# Side-chain changes in a minibinder against an HPt domain-containing protein

The target is an HPt domain-containing protein, of which the sequence shown may be one domain. Its site is a patch of helices and adjoining loops, mixing nonpolar side chains with polar ones and accessible backbone groups.

Target sequence: MNSSFDRQRSLEELEGRRWPEPSPDATDLVKSVHALRARPIGLLGVEELRRLIGQDVGLPFLLPLALEILRDTAPAQADGGFYDDDLLSAVLTVDPATWVHAPHLAQELKGVLAALSDMSPYIESDIRSFMRAASG

Starting binder, 70 residues: MPEELSPEDLIEAMEIQEKAFKAKDAKESAEVILEAAKKNPTITEFIFRKFWSDMDEERRREFIEALKEL

Here is the predicted structure of the unmutated complex.
């Protein structure tokens, strides 16, 4: 069953806008984000989601997808691997106004965090920042 | 959702991030961030938040000390 958004659509389609074409000299980050905005959101994997969310891109459409992934992977951390926190870190460091405007997503993220253990020191810092933003 | 940076501002901010990340030391990173903030204050919160969140405690100390020198 698909999310509430059509996963066959790209961010360009869902937002109804296209960014300017990047210059040939643009950084790899700029070029990749531009290209990923044209890909159907259902085809974005963990690394692509991390990259977009890490730049506050497409948050209304991508955060639900990222939280779905994080919920599904949290039990694996309890089973004895070091948790790969790149997607989580990106989600924790989005524009803090996000959590004021979308408290249901903040509650989902709190649920994910409650299931985690053995987190790295820098993810702990990101969690503190998120908790401050989400408590307001 | 919160008000987003324009595509043009976000693209500029991403280029500043990568430039600061590739800088040779914390002083050069701080210079890159500060010069960008002076030229386009609109991106200041974004680039600081994203750059800060990527640093561990030691790198954050180095960055703060570098800022004091500028």
């Amino acid at each position: 069953m698909n999310s509430s958004f059509d996963r066959q659509r790209s961010l360009e389609e869902l937002e109804g806008r296209r960014w300017p074409e990047p210059s040939p000299d643009a950084t790899d980050l700029v070029k990749s984000v531009h290209a990923l905005r044209a890909r159907p959101i259902g085809l974005l994997g963990v690394e692509e989601l991390r990259r977009l969310i890490g730049q506050d891109v497409g948050l209304p459409f991508l955060l639900p997808l990222a939280l779905e992934i994080l919920r599904d992977t949290a039990p694996a951390q309890a089973d004895g691997g070091f948790y790969d926190d790149d997607l989580l870190s990106a989600v924790l460091t989005v524009d803090p106004a996000t959590w004021v405007h979308a408290p249901h997503l903040a509650q989902e993220l709190k649920g994910v965090l409650a299931a985690l253990s053995d987190m790295s020191p820098y993810i702990e810092s990101d969690i503190r920042s998120f908790m401050r933003a989400a408590s307001g | 959702m919160p008000e987003e940076l324009s595509p043009e501002d976000l693209i500029e901010a991403m280029e500043i991030q990568e430039k600061a990340f590739k800088a040779k030391d914390a002083k050069e990173s701080a210079e890159v961030i500060l010069e960008a903030a002076k030229k386009n204050p609109t991106i200041t919160e974004f680039i600081f938040r994203k750059f800060w969140s990527d640093m561990d405690e030691e790198r954050r100390r180095e960055f703060i000390e570098a800022l004091k020198e500028l």

The binder's first helix lies along target Trp19, Thr27, Leu29 and Val30, while its third faces target Gly54 to Asp56 and Thr93. Every structure and outcome described here is a computational prediction, and none is a measurement.

Each variant is compared with the reference, the best design so far. Its changes are carried forward only if it becomes the new reference.

## 1. L10Y and S53T

Binder Leu10 rests against target Trp19, and binder Ser53 against target Thr93. The variant ranks about level with the reference. Both contacts persist, and the tyrosine also reaches target Val57 and hydrogen-bonds to the Asp56 backbone. The larger side chains appear to fit without bringing a net benefit.

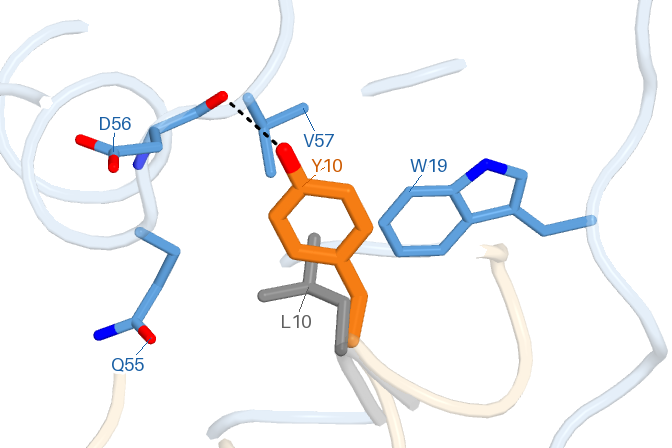
L10Y beside target Trp19, Gln55, Asp56 and Val57, with the old side chain gray, the new one orange and target residues blue. The close-ups each come from a single predicted structure, whose polar contacts are dashed; a bond that most other predictions lack is treated as absent in the text.

## 2. E8D and E15P

In the first helix, Glu8 grazes target Pro20, while Glu15 lies against target Thr27 and Val30. This variant ranks worse. Binder Asp8 is as peripheral as its predecessor, but Pro15 loses Val30. Proline also lacks the amide hydrogen needed for helical hydrogen bonding, so local distortion is a plausible cause.

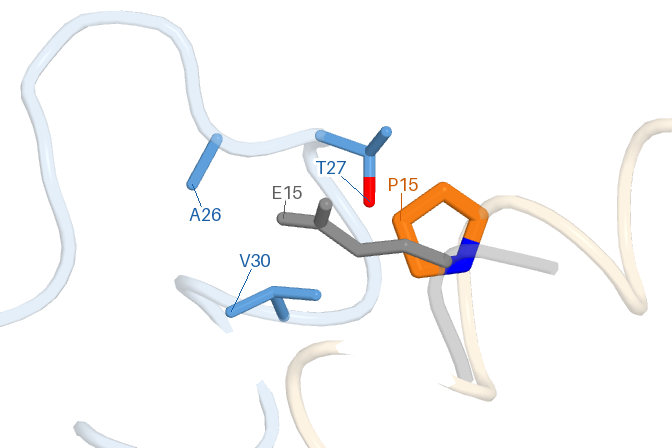
E15P with target Ala26, Thr27 and Val30.

## 3. M1S and E15D

Binder Met1 touches target Pro60, and binder Glu15 contacts target Thr27 and Val30. Computed binding goes up, and the variant becomes the reference. The new Ser1 only brushes target His101, whereas Asp15 keeps the old contacts and hydrogen-bonds to both the side chain and backbone of Thr27. The shorter acid probably positions its carboxylate better, although M1S may also contribute.

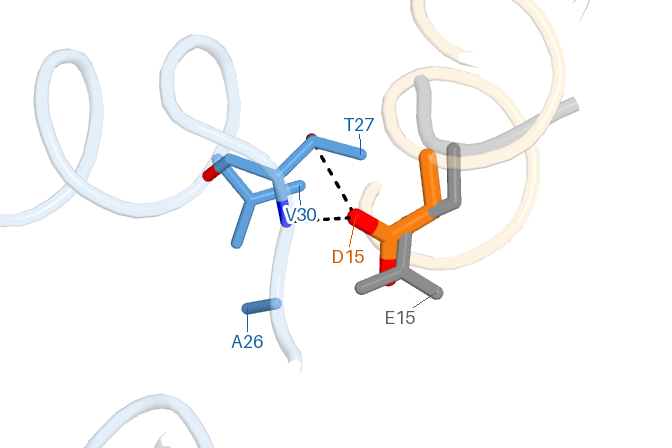
E15D with target Ala26, Thr27 and Val30.

## 4. E4L and D56G

Both changes fall in binder loops, where Glu4 has no lasting target partner and Asp56 only skims target Tyr122. The ranking is essentially unchanged. Neither replacement gains a contact, which suggests that these acids matter little to the interface.

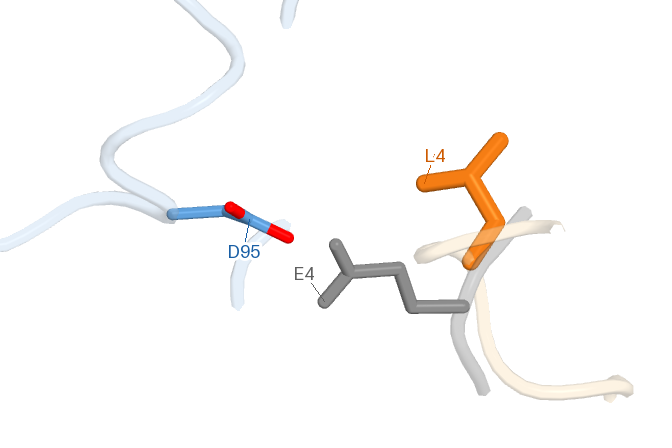
E4L near target Asp95.

## 5. D15L and Q17M

Binder Asp15 hydrogen-bonds to target Thr27, and binder Gln17 to target Gln55. The variant scores far below the reference. Leucine still touches Thr27 and Val30 but cannot form those bonds, and methionine hardly reaches Gln55. Binder Ile11 and Met14 also lose target Trp19, so removing the polar attachments may unseat the helix.

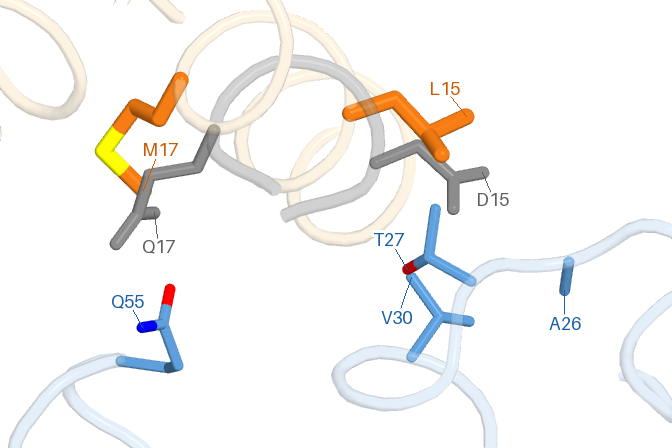
D15L and Q17M with target Ala26, Thr27, Val30 and Gln55.

## 6. P7F and E18M

Binder Pro7 sits against target Arg17 and Trp19. Binder Glu18 hydrogen-bonds to target Thr27 and the Leu29 backbone, close to the like-charged Asp28. With both replaced, the design is predicted to bind worse.

The phenylalanine contacts target Trp19 and Pro20, while binder Ile11 and Met14 lose Trp19. The methionine stays against Thr27 and Leu29 without hydrogen bonds. Crowding by the ring, loss of the carboxylate, or both could be responsible.

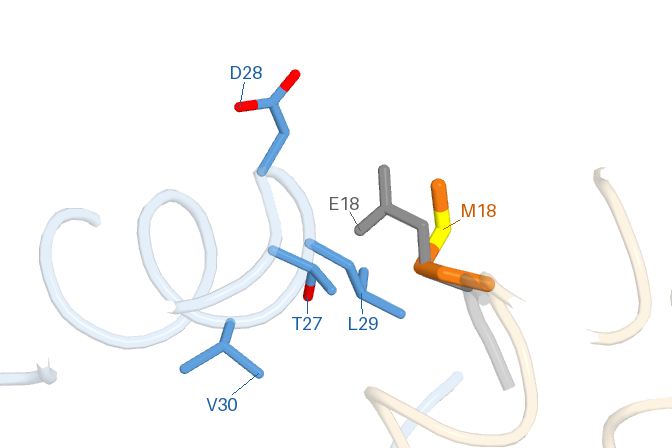
E18M with target Thr27, Asp28, Leu29 and Val30.

## 7. D15S and K50R

Binder Asp15 is bonded to target Thr27. Binder Lys50 forms a salt bridge with target Asp56 and hydrogen bonds to the backbones of Gly54 and Thr93. The pair ranks lower. Arginine keeps these interactions and adds bonds to the target's Ile53 and Ala90 backbones, but serine makes only glancing contact with Thr27 and Val30. D15S is thus the likelier cause, though neither change is tested alone.

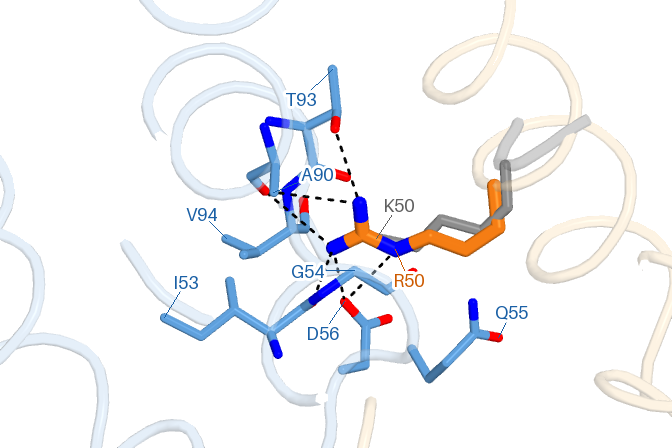
K50R among target Ile53, Gly54, Asp56, Ala90 and Thr93.

## 8. P7V and S53A

Binder Pro7 contacts target Arg17 and Trp19, and binder Ser53 contacts target Thr93. The variant ranks higher and takes over as the reference. Valine stays on Trp19 and alanine on Thr93, with no new contact to explain the gain. Alanine favors helices more than serine does, and valine restores a backbone amide hydrogen, so the benefit may lie in the binder's own structure.

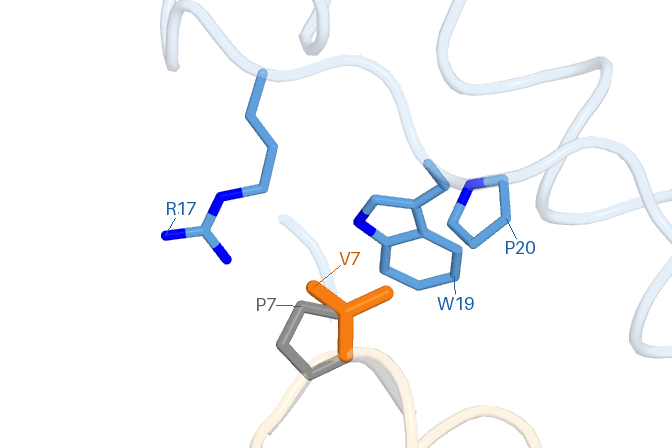
P7V with target Arg17, Trp19 and Pro20.

## 9. L10F and K50L

Binder Leu10 leans on target Trp19, while binder Lys50 links target Gly54, Asp56 and Thr93. Computed binding goes down sharply. Phenylalanine retains Trp19 and reaches Asp56, but the new leucine touches only target Gln55. Since tyrosine is tolerated at position 10 in variant 1, the lost salt bridge and backbone bonds are the more probable cause.

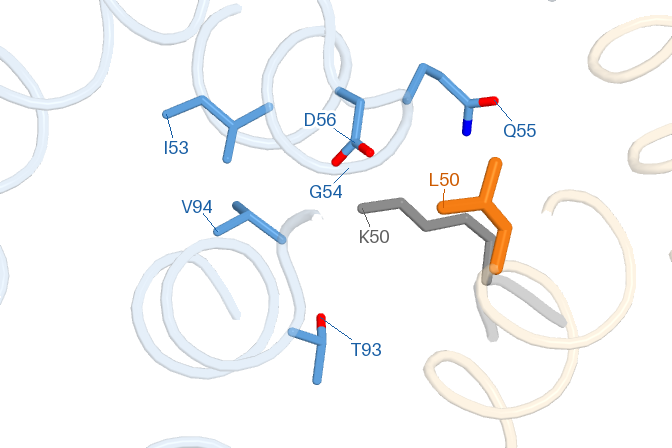
K50L with target Gly54, Gln55, Asp56 and Thr93.

## 10. P2T and L70A

Near the two ends of the binder, Pro2 and Leu70 make no persistent contact with the target. The result ranks alongside the reference. The threonine hydrogen-bonds to target Asp56 and, through its backbone, to Asp95, which also bonds to binder Ser1. Binder Ala70 remains outside the interface. Bonds from a flexible terminus may be worth little, or L70A may offset them.

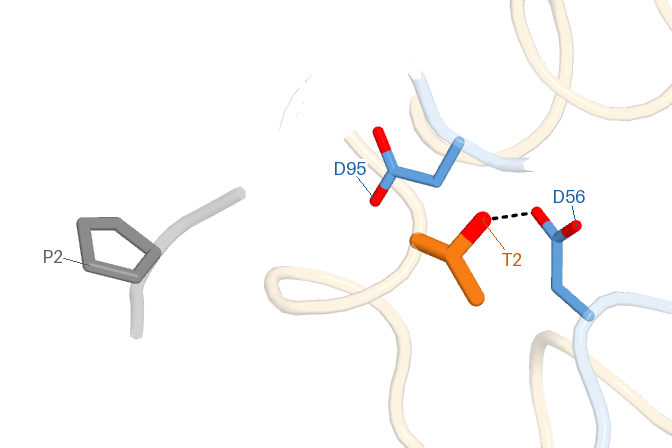
P2T with target Asp56 and Asp95, the old binder laid onto the new pose.

## 11. E18R and I43V

Binder Glu18 hydrogen-bonds to target Thr27 and the backbones of Asp28 and Leu29, whereas binder Ile43 has no regular target partner. The variant ranks far worse, and its position on the target cannot be modelled reliably. Arginine might seem to complement Asp28, but it cannot accept hydrogen bonds from backbone amides as a carboxylate can. That mismatch is a plausible cause, although I43V could also disturb the fold.

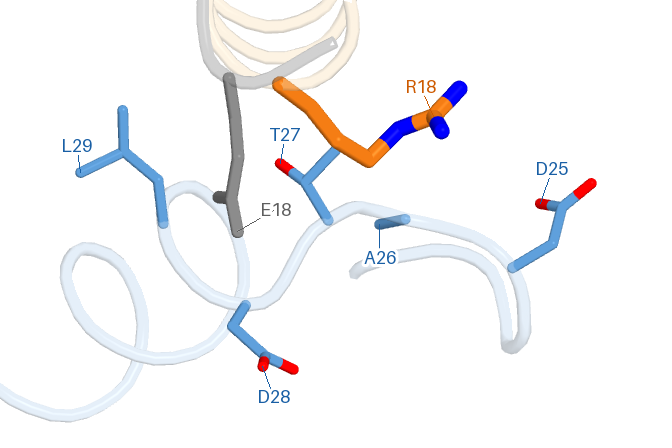
E18R with target Thr27, Asp28 and Leu29, the variant laid onto the earlier design's pose.

## 12. P2T and W52Y

Neither Pro2, in the binder's opening loop, nor Trp52, in its third helix, consistently touches the target. This design is predicted to bind better and becomes the reference. Binder Ser1 and Thr2 engage the target's acids as in variant 10, and binder Glu3 gains a hydrogen bond to target His101. Because P2T brings no gain with L70A, its partner change probably matters. Binder Tyr52 makes no stable target contact, so any effect it has is presumably indirect.

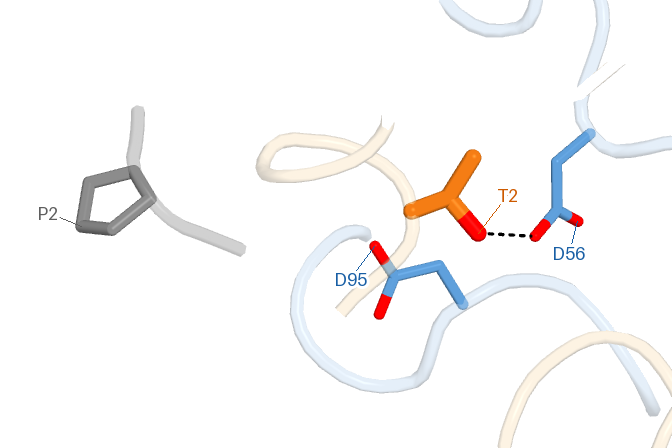
P2T with target Asp56 and Asp95, the old binder laid onto the new pose.

## 13. E18D and F46Y

Binder Glu18 bonds to the target's Thr27 to Leu29 stretch, and binder Phe46 lies against target Gln55 and Asp56. The ranking hardly moves. Aspartate loses the Thr27 hydrogen bond but keeps the backbone ones, while tyrosine adds bonds to Gln55. Binder Lys22 also forms a salt bridge with target Asp28. Preserving the carboxylate's backbone bonds may be what makes the exchange tolerable.

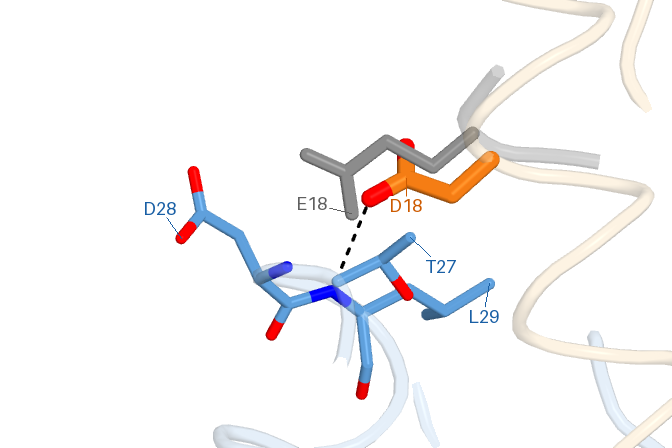
E18D with target Thr27, Asp28 and Leu29.

## 14. D25N and F46Y

Binder Asp25 lies in a loop outside the interface, and binder Phe46 rests on target Gln55 and Asp56. The variant scores on a par with the reference. The asparagine finds no target partner, and the tyrosine again bonds to the side chain and backbone of Gln55. Its hydroxyl may simply trade bonds with water for bonds with protein.

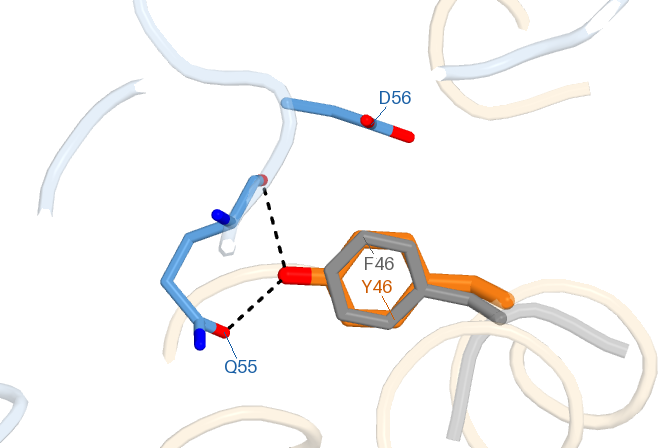
F46Y with target Gln55 and Asp56.

## 15. I16V and E18D

Binder Ile16 has no sustained target contact, while binder Glu18 holds target Thr27, Asp28 and Leu29. Computed binding stays about the same. Valine remains uninvolved, the aspartate keeps the backbone bonds, and binder Lys22 again pairs with Asp28. Taken with variant 13, this suggests that either acid serves at position 18.

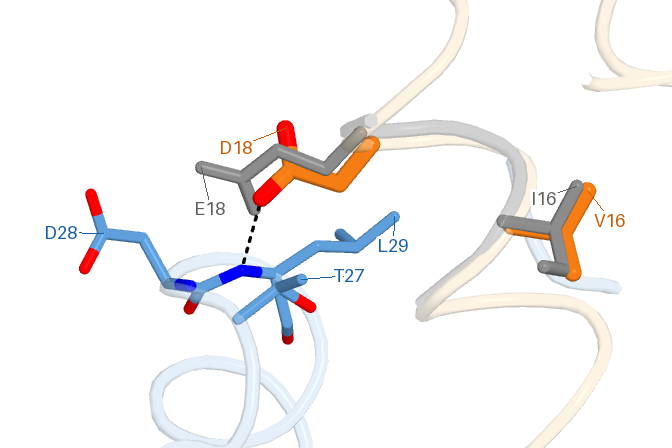
E18D and I16V, shown with target Thr27, Asp28 and Leu29.

## 16. T42K and T44S

Thr42 and Thr44 belong to the binder's third helix, and neither engages the target. The variant ranks neither higher nor lower to any clear degree. The replacements also stay clear of the interface. Binder Thr2 loses its hydrogen bond to target Asp56, a further hint that this terminal attachment is dispensable.

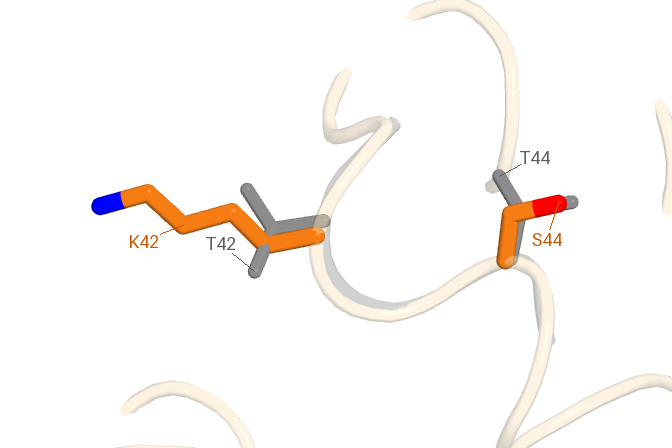
T42K and T44S, with no target residue close enough to be drawn.

## 17. E3R and K50L

Binder Glu3 hydrogen-bonds to target His101, and binder Lys50 bonds to target Gly54, Asp56 and Thr93. The design is predicted to bind far worse. Arginine finds no lasting partner, leucine keeps only target Gln55, and binder Ser1 and Thr2 lose bonds to the target's acids. A second large loss involving K50L strengthens the inference that this site needs a positively charged hydrogen-bond donor.

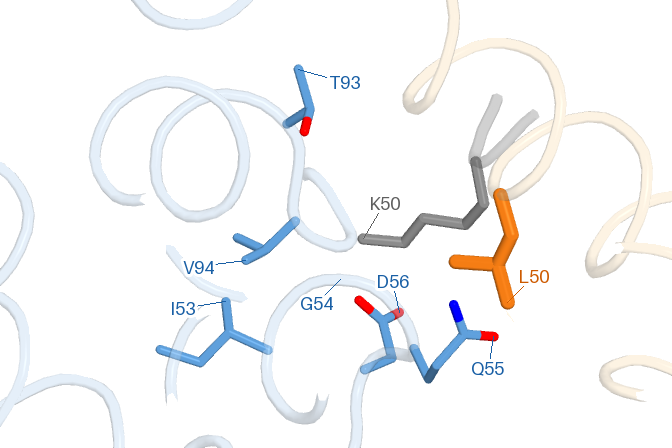
K50L with target Gly54, Gln55, Asp56 and Thr93.

## 18. T2S and D15H

Binder Thr2 bonds to target Asp56 and Asp95, and binder Asp15 to target Thr27. The variant scores below the reference. Serine only grazes Asp95, while histidine touches Thr27 without hydrogen bonding and loses target Val30. Both may contribute, but the result fits the decline seen in every variant that removes the acid at position 15.

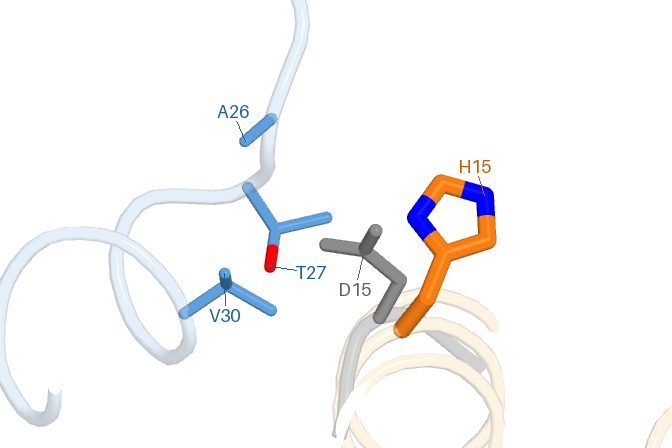
D15H with target Ala26, Thr27 and Val30.

## The final design

Variant 12 is the best overall, carrying M1S, P2T, P7V, E15D, W52Y and S53A. It ranks far higher than the starting binder, and its interface is predicted with confidence.

Final binder: STEELSVEDLIEAMDIQEKAFKAKDAKESAEVILEAAKKNPTITEFIFRKFYADMDEERRREFIEALKEL

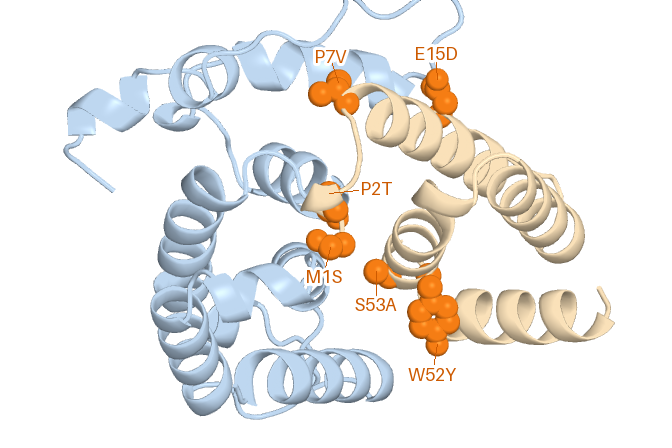
The final complex, with the target pale blue, the binder pale orange and side chains that differ from the start as orange spheres.

## What the target wants from a binder

The predictions favor a nonpolar helix face secured by precisely placed polar groups. Binder Val7, Leu10, Ile11 and Met14 cover target Trp19, with Met14 extending to Leu29, Val30 and Val33. Beside them, the target's Thr27 to Leu29 stretch prefers carboxylates: aspartate at binder position 15 and either acid at 18. Binder Gln17 supplies a hydrogen bond to target Gln55.

On the third helix, the models favor an aromatic ring at position 46, a small residue at 53, and positive charge at 49 and 50 facing target Asp56 and nearby backbone carbonyls. Lysine is the best-supported choice at 50.

As changes are always paired, individual roles remain inferences. The predictions nevertheless argue against nonpolar residues at binder positions 15, 18 and 50, serine or histidine at 15, and arginine at 18. Extra hydrogen bonds from position 10, position 46 or the amino terminus bring no dependable gain, so preserving the central polar contacts appears to matter more than adding new ones.